The starting design is an antibody Fv that sits against the strands and neighbouring loops of a DUF3850 domain-containing protein from Vibrionaceae.

Target: MKNHMLKIEAQFLTAVLAGKKPFEIRKNDRGYEVGDLVMMSDGSRWAKGKIGYITDYAQKPGYVVFSLEDISGGGV

Starting design: VH: EVQLVESGGGLVQPGGSLRLSCAASGFTLGNHAMNWVRQAPGKGLEWVSWIFMDGSEKYYADSVKGRFTISRDNAKNSLSLQMNSLRDEDTAVYYCARDEMFDDYYGMDVWGQGTTVTVSS VL: DIQMTQSPSSVSASVGDRVTITCRASQGIYKQLAWYQQKPGKAPKFLIYAASSLYSGVPSRFSGSGSGTDFTLTISSLQPEDFATYYCLQLKEFPYTFGGGTKVEIK

Folding the sequences together gives this model.
Amino acid sequence: MKNHMLKIEAQFLTAVLAGKKPFEIRKNDRGYEVGDLVMMSDGSRWAKGKIGYITDYAQKPGYVVFSLEDISGGGV
Amino acid sequence: EVQLVESGGGLVQPGGSLRLSCAASGFTLGNHAMNWVRQAPGKGLEWVSWIFMDGSEKYYADSVKGRFTISRDNAKNSLSLQMNSLRDEDTAVYYCARDEMFDDYYGMDVWGQGTTVTVSS
Amino acid sequence: DIQMTQSPSSVSASVGDRVTITCRASQGIYKQLAWYQQKPGKAPKFLIYAASSLYSGVPSRFSGSGSGTDFTLTISSLQPEDFATYYCLQLKEFPYTFGGGTKVEIK
Repeated sequence: MKNHMLKIEAQFLTAVLAGKKPFEIRKNDRGYEVGDLVMMSDGSRWAKGKIGYITDYAQKPGYVVFSLEDISGGGV
Repeated sequence: EVQLVESGGGLVQPGGSLRLSCAASGFTLGNHAMNWVRQAPGKGLEWVSWIFMDGSEKYYADSVKGRFTISRDNAKNSLSLQMNSLRDEDTAVYYCARDEMFDDYYGMDVWGQGTTVTVSS
Repeated sequence: DIQMTQSPSSVSASVGDRVTITCRASQGIYKQLAWYQQKPGKAPKFLIYAASSLYSGVPSRFSGSGSGTDFTLTISSLQPEDFATYYCLQLKEFPYTFGGGTKVEIK
């Protein structure tokens, strides 16, 4: 299982933590796979979740959409 | 200024234990994953351990797995490394290092000056 | 585990020389590679992230390139303060692993 640490803007992190954005759209520059742990931070808060589903359907070349499961968060 | 200061190094016999501490100042430790990295005398850098912001995920190099425990106390802005069953090959300078994010990539941007552990029979 | 093979282990060079240091990963790491500089008795300094992006305050004579398995650090015109040991680090997956280091020495 791989870990991915990502930057996320505060407004999107708020949506992730509220349960409204259980997915990410990212350039696949690190080899995202189902079951990987994704940890995201805006510099003061963070969220983590596991990739449950990943697709590049209808995306720009090199971009993927993946779901996040079991989301938890913290920070101040 | 952003700073990390390690402490707790010393001379210890093989089989002994030692606890290292890393005090952070100028930033909130709890917003960063943290690393321990060591360097044996005259040798290269070796990554030892990593811990997530809230302590929920921890990883270790195979050479220390089962003997070393990384932990953090975010309320005290501190990181620790408990080292048990020490061996001669654990002799090194131990650095704590902060993970920071740059354009969706991480790197260890802030390092302490290190604390020396000597394991000698 | 991903092994990082760094070469050469040492290089003797003069001020003004172009120095090239290489790292090879045992498997693909995309651009998840950093470079560090270390002087004797000091902690490492961060030079390059994401294989090719300069960390803040790093002189432009340093450059990095590569993706996948083959990476280079280049010092275009060596300065007296650049005599040091250089390490690559892969950050794609745990355990994180350093290359063996390259000592750049004065000729």

CDR-H2 lies over target Met39, Trp46 and Lys48, while CDR-H3 reaches target Met5 through Lys7, Arg26, Asp29 and Arg30. The light chain meets the target's loops around Asn3 and Arg30. Numbering is sequential along each chain and follows no antibody scheme. All structures and binding changes here are computed predictions, with nothing measured. Each mutant is compared with the baseline, the best design so far.

Q: Light Gln32, in CDR-L1, grazes target Arg30. What does Gln32Tyr do to binding?

A: Predicted binding is unaltered, so the baseline stays. Tyrosine rests against Arg30 and hydrogen-bonds to it, but these contacts bring no evident gain.

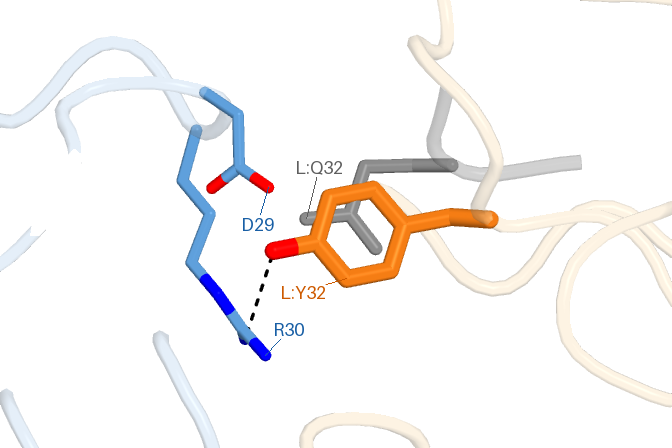
Light Gln32Tyr is shown near target Asp29 and Arg30, with the old side chain gray, the new one orange and target residues blue. Each close-up shows one of several predicted models, with close polar atoms joined by dashes; a bond that most other predictions lack is treated as absent in the text.

Q: Heavy Asp54, in CDR-H2, lies against target Trp46. Is Asp54Leu a neutral change?

A: No, it is predicted to be detrimental, and aspartate stays. Leucine cannot be placed reliably, but the site may prefer a small or acidic residue despite its aromatic neighbour.

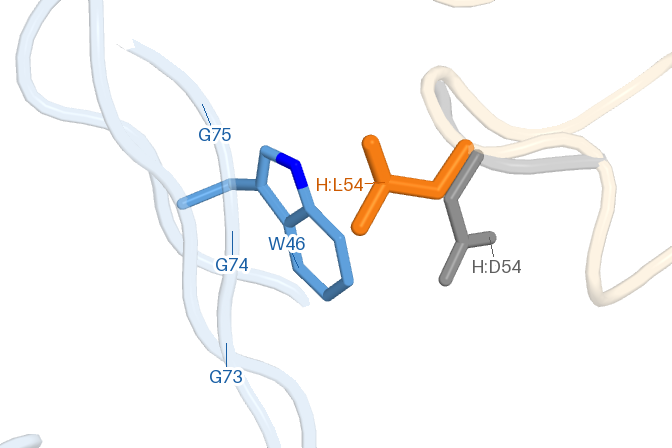
Heavy Asp54Leu is overlaid on the baseline pose near target Trp46 and Gly73 through Gly75.

Q: Heavy Phe52, in CDR-H2, contacts target Met39, Trp46 and Lys48. Is binding lower or higher after Phe52Leu?

A: Neither; computed binding is essentially the same, and the baseline stands. Leucine keeps only the Met39 contact, while heavy Asn31 gains one with target Val76. A smaller hydrophobic residue apparently suffices.

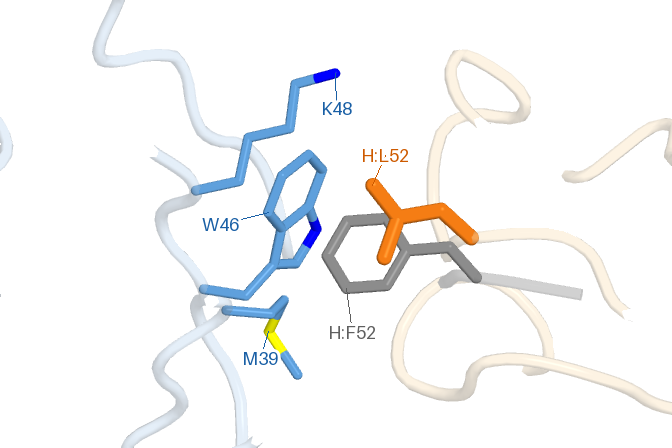
Heavy Phe52Leu is shown with target Met39, Trp46 and Lys48.

Q: Would heavy Phe52Arg strengthen the grip on that same patch?

A: No, the predicted grip is much weaker, and the mutation is dropped. Its contacts are uncertain, but a positive charge probably suits neither the hydrophobic surface nor nearby target Lys48.

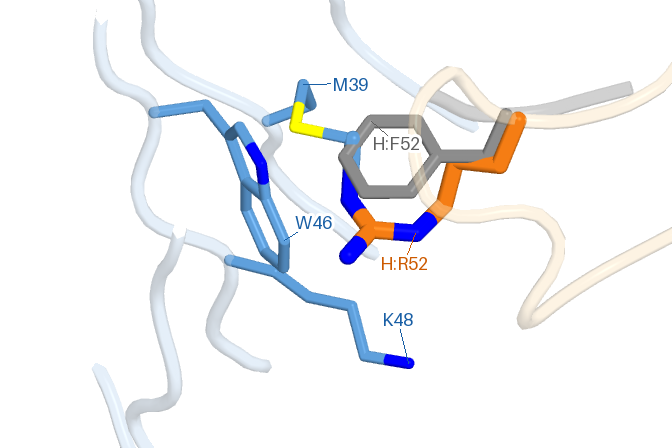
Heavy Phe52Arg is shown with target Met39, Trp46 and Lys48.

Q: Heavy Tyr105, in CDR-H3, hydrogen-bonds to target Asp29. What is the consequence of Tyr105Met?

A: Modelled binding is about the same, so tyrosine remains. Methionine only brushes target Asp29 and Arg30, suggesting that the hydrogen bond is dispensable.

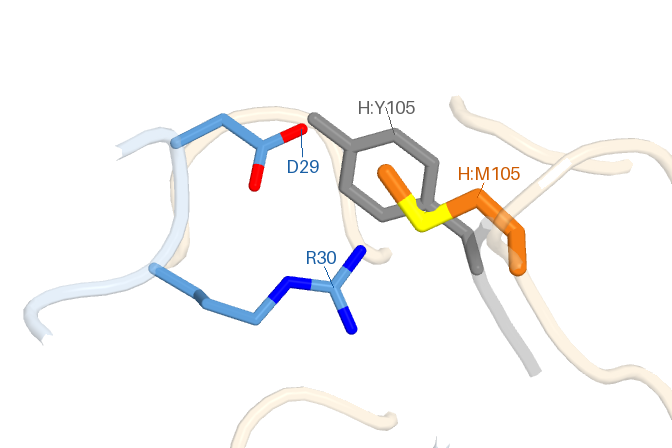
Heavy Tyr105Met appears beside target Asp29 and Arg30.

Q: Is heavy Tyr105Arg, which puts a positive charge by target Asp29, neutral for binding?

A: Yes, it is predicted to be neutral, leaving the baseline unchanged. Arginine lies against Asp29 and forms a salt bridge, but repulsion from nearby target Arg30 may cancel the benefit.

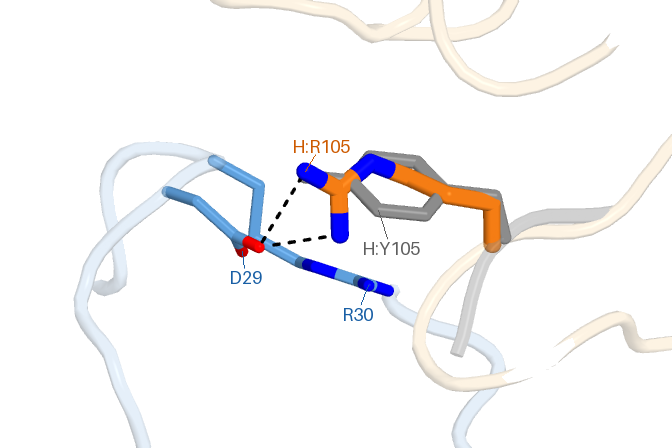
Heavy Tyr105Arg appears beside target Asp29 and Arg30.

Q: Is binding lower or higher after heavy Asp54Tyr replaces the aspartate touching target Trp46?

A: Predicted binding is lower, so aspartate stays. Tyrosine has no dependable placement. As with leucine, added bulk or lost charge may be responsible.

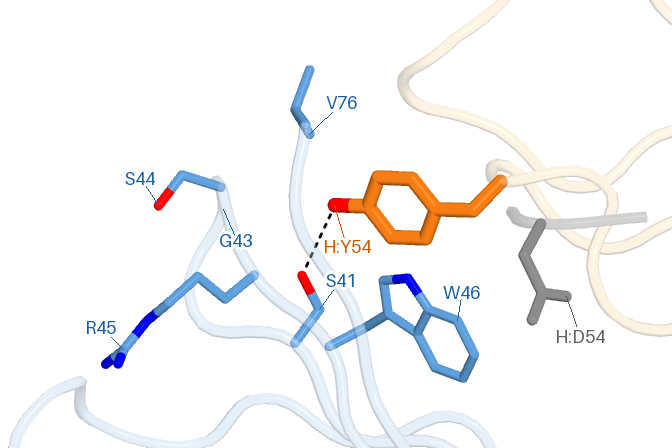
Heavy Asp54Tyr is drawn with target residues including Ser44, Arg45 and Trp46.

Q: In CDR-H2, heavy Asp54 touches target Trp46, and heavy Glu57 skims target Leu37 and Lys48. Would Asp54Leu with Glu57Trp strengthen the grip?

A: No, the pair greatly weakens modelled binding and is discarded. Neither side chain is placed with confidence. Asp54Leu alone costs less, so Glu57Trp probably adds harm, perhaps by removing an acid near target Lys48.

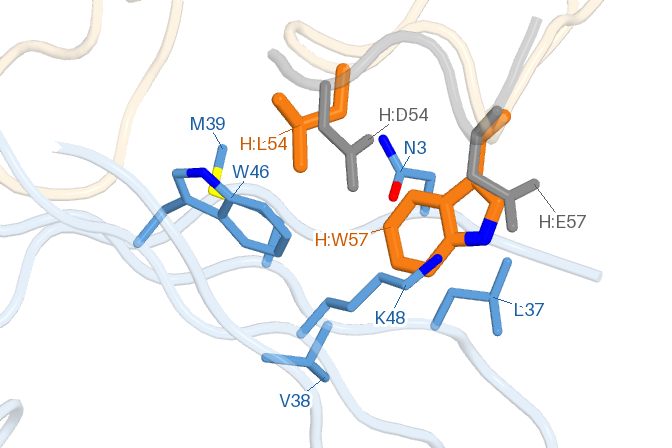
Heavy Asp54Leu and Glu57Trp are shown near target Leu37, Met39, Trp46 and Lys48.

Q: Heavy Asp104, in CDR-H3, forms a salt bridge with target Arg26 and hydrogen-bonds to the backbone of target Lys7, while its own backbone bonds to target Arg30. Light Phe94, in CDR-L3, rests on target Asn3. What follows from combining heavy Asp104Leu and light Phe94Leu?

A: Predicted binding is reduced, and neither mutation is kept. The new geometry is unclear. Leucine cannot make aspartate's polar side-chain contacts, a plausible cause, although the two mutations' effects cannot be separated.

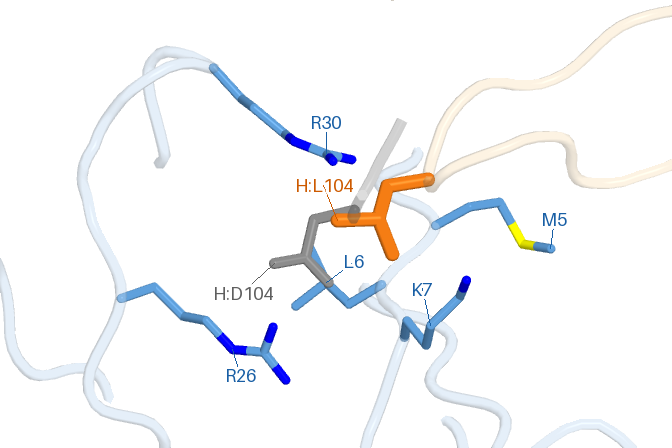
Heavy Asp104Leu is shown near target Lys7, Arg26 and Arg30.

Q: Heavy Met53, in CDR-H2, leans on target Trp46. Is Met53Asp neutral?

A: No, it is computed to be highly detrimental and is rejected. No reliable structure emerges, but putting a short acid against this ring probably sacrifices hydrophobic contact and strips water from a charge.

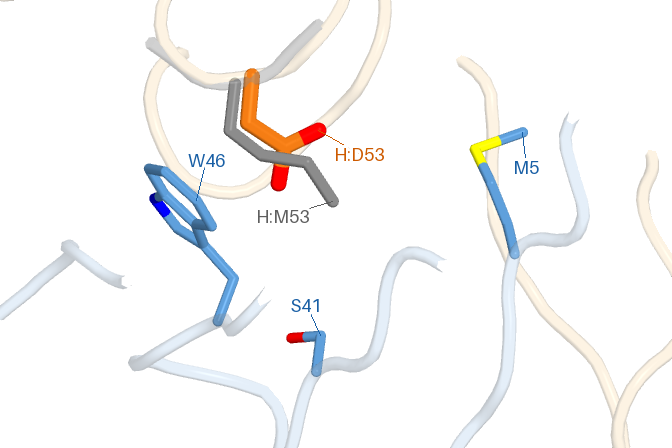
Heavy Met53Asp appears with target Met5, Ser41 and Trp46.

Q: Is binding lower or higher after heavy Asp104Arg reverses the charge paired with target Arg26?

A: It is expected to be lower, so the baseline holds. Arginine's position is uncertain, but it would likely face repulsion among target Lys7, Arg26 and Arg30.

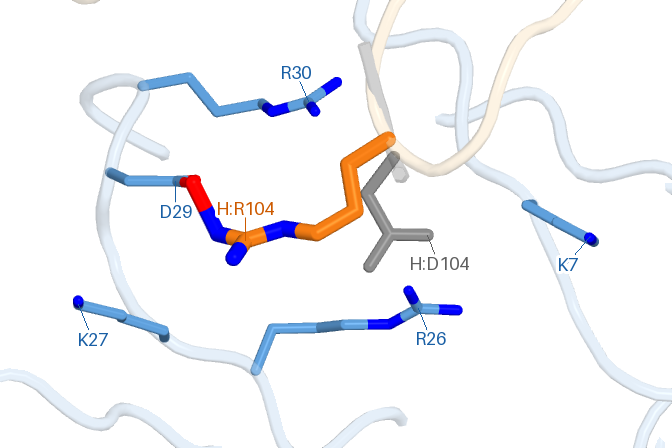
Heavy Asp104Arg is shown near target Lys7, Arg26, Asp29 and Arg30.

Q: Heavy Met101, in CDR-H3, nestles against target Leu6, Lys7 and Ser41. Would Met101Lys tighten the grip?

A: No, the predicted grip weakens, and methionine is retained. Lysine's contacts cannot be assigned, though burying a positive charge near target Lys7 could be costly.

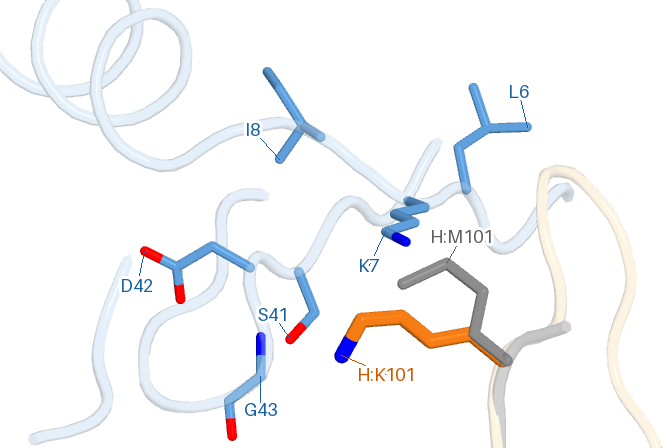
Heavy Met101Lys is overlaid on the baseline pose near target Leu6, Lys7 and Ser41.

Q: Heavy Asn31, in CDR-H1, lightly touches target Ser44, Gly75 and Val76, while heavy Phe52 covers target Met39, Trp46 and Lys48. How does Asn31Tyr with Phe52Arg affect binding?

A: Computed binding is sharply reduced, and the pair is set aside. Neither residue has a trustworthy placement. Phe52Arg alone also causes a large loss, so little can be inferred about Asn31Tyr.

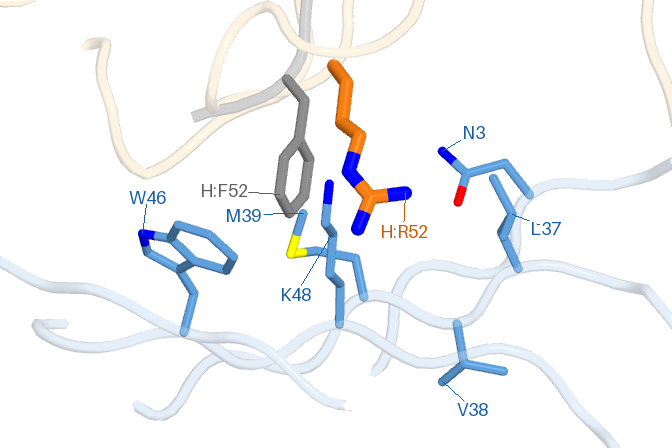
Heavy Phe52Arg is drawn near target Leu37, Met39, Trp46 and Lys48.

Q: Heavy Asp99, in CDR-H3, just reaches target Met5. Is Asp99Gln neutral for binding?

A: No, it is predicted to be beneficial and enters the baseline. Glutamine still only grazes Met5, while light Tyr30 gains a hydrogen bond to the backbone of target Gly31. The local contacts do not explain the gain, though removing a charge beside methionine may help.

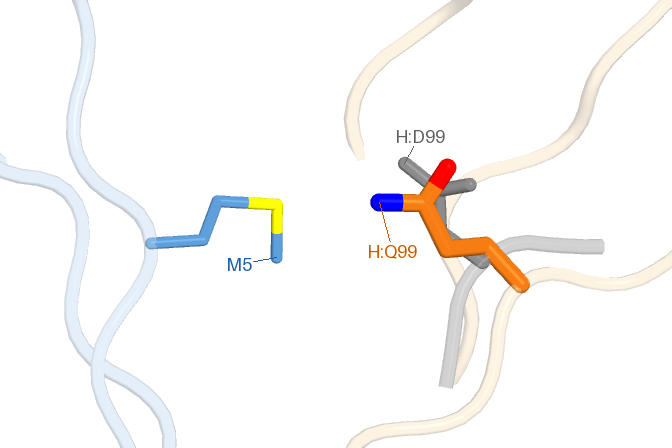
Heavy Asp99Gln appears beside target Met5.

Q: Is binding lower or higher after heavy Met53Phe replaces the methionine against target Trp46?

A: Modelled binding is higher, and the mutation joins heavy Asp99Gln in the baseline. Phenylalanine keeps the Trp46 contact and reaches target Met5 and Ser41, while heavy Ala33 also meets Met5. Given the loss with aspartate, this site seems to favor a broad hydrophobic side chain.

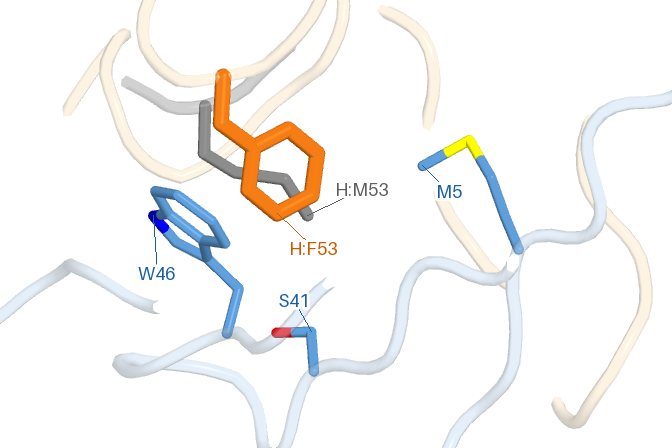
Heavy Met53Phe appears with target Met5, Ser41 and Trp46.

Q: Light Lys92, in CDR-L3, makes glancing contact with target Lys2 and Asn3. Would Lys92Asp strengthen the grip?

A: Yes, predicted binding is much stronger, and the mutation is carried forward. Aspartate lies against target Lys2 in a salt bridge, and its backbone hydrogen-bonds to that of target Asn3. Heavy Tyr106 gains hydrogen bonds to target Arg30 and the Met5 backbone, and light Phe94 bonds backbone to backbone with target Met1. Turning repulsion between lysines into attraction probably lets the whole region settle.

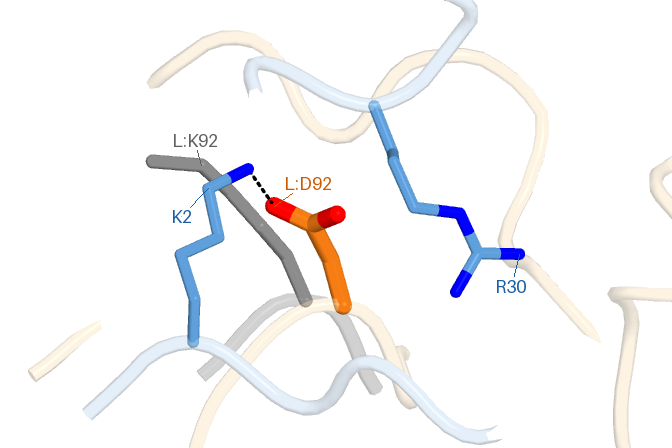
Light Lys92Asp is shown with target Lys2 and Arg30.

Q: Heavy Tyr106, in CDR-H3, now rests on target Asn3 and Met5, hydrogen-bonding to their backbones and to target Arg30. Light Leu91, in CDR-L3, brushes target Asn3. What is the effect of heavy Tyr106Val with light Leu91Gln?

A: Predicted binding is enhanced, and both enter the baseline. Valine retains only the packing against target Met5, while the glutamine's backbone hydrogen-bonds to target Asn3. Light Tyr30 loses its bond to target Gly31. These contacts do not readily explain the gain, and neither mutation can be credited alone.

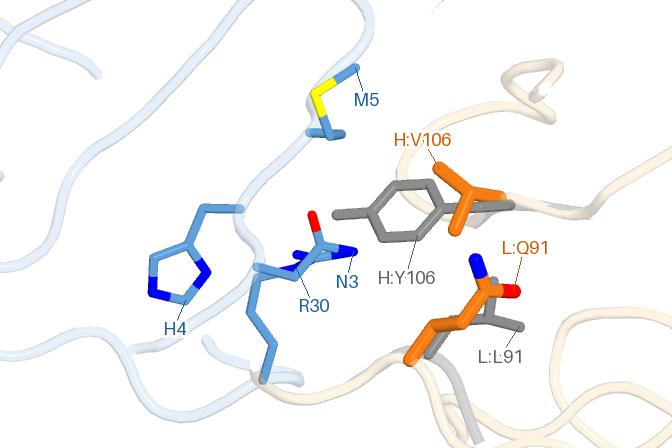
Heavy Tyr106Val and light Leu91Gln are shown with target Asn3, His4, Met5 and Arg30.

The best design combines heavy Met53Phe, Asp99Gln and Tyr106Val with light Leu91Gln and Lys92Asp. It is predicted to bind far better than the start, with a confidently modelled interface.

Final design: VH: EVQLVESGGGLVQPGGSLRLSCAASGFTLGNHAMNWVRQAPGKGLEWVSWIFFDGSEKYYADSVKGRFTISRDNAKNSLSLQMNSLRDEDTAVYYCARQEMFDDYVGMDVWGQGTTVTVSS VL: DIQMTQSPSSVSASVGDRVTITCRASQGIYKQLAWYQQKPGKAPKFLIYAASSLYSGVPSRFSGSGSGTDFTLTISSLQPEDFATYYCLQQDEFPYTFGGGTKVEIK

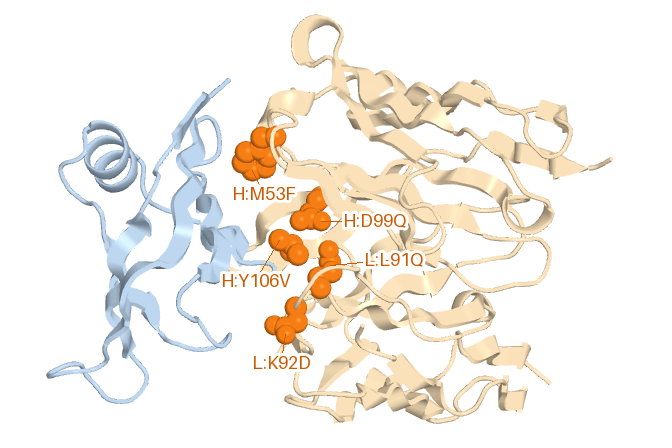
The final complex shows the target in pale blue and the binder in pale orange, with side chains that differ from the start as orange spheres.

Against this target, the predictions favor hydrophobic cover for its Met5, Met39 and Trp46, with matching charges around that patch. Phenylalanine or leucine serves at heavy 52, phenylalanine does best of those tried at heavy 53, and methionine is preferred to lysine at heavy 101. Aspartate is favored at light 92, facing target Lys2, and at heavy 104, facing target Arg26. Glutamine is preferred at heavy 99, and heavy Val106 and light Gln91 are supported as a pair. Light 32 and heavy 105 tolerate the substitutions tried.

The predictions argue against replacing heavy Asp54, and probably heavy Glu57, with bulky hydrophobic residues, and against placing positive charges opposite the target's lysines and arginines. They especially disfavor charge on the hydrophobic patch, whether arginine at heavy 52 or aspartate at heavy 53.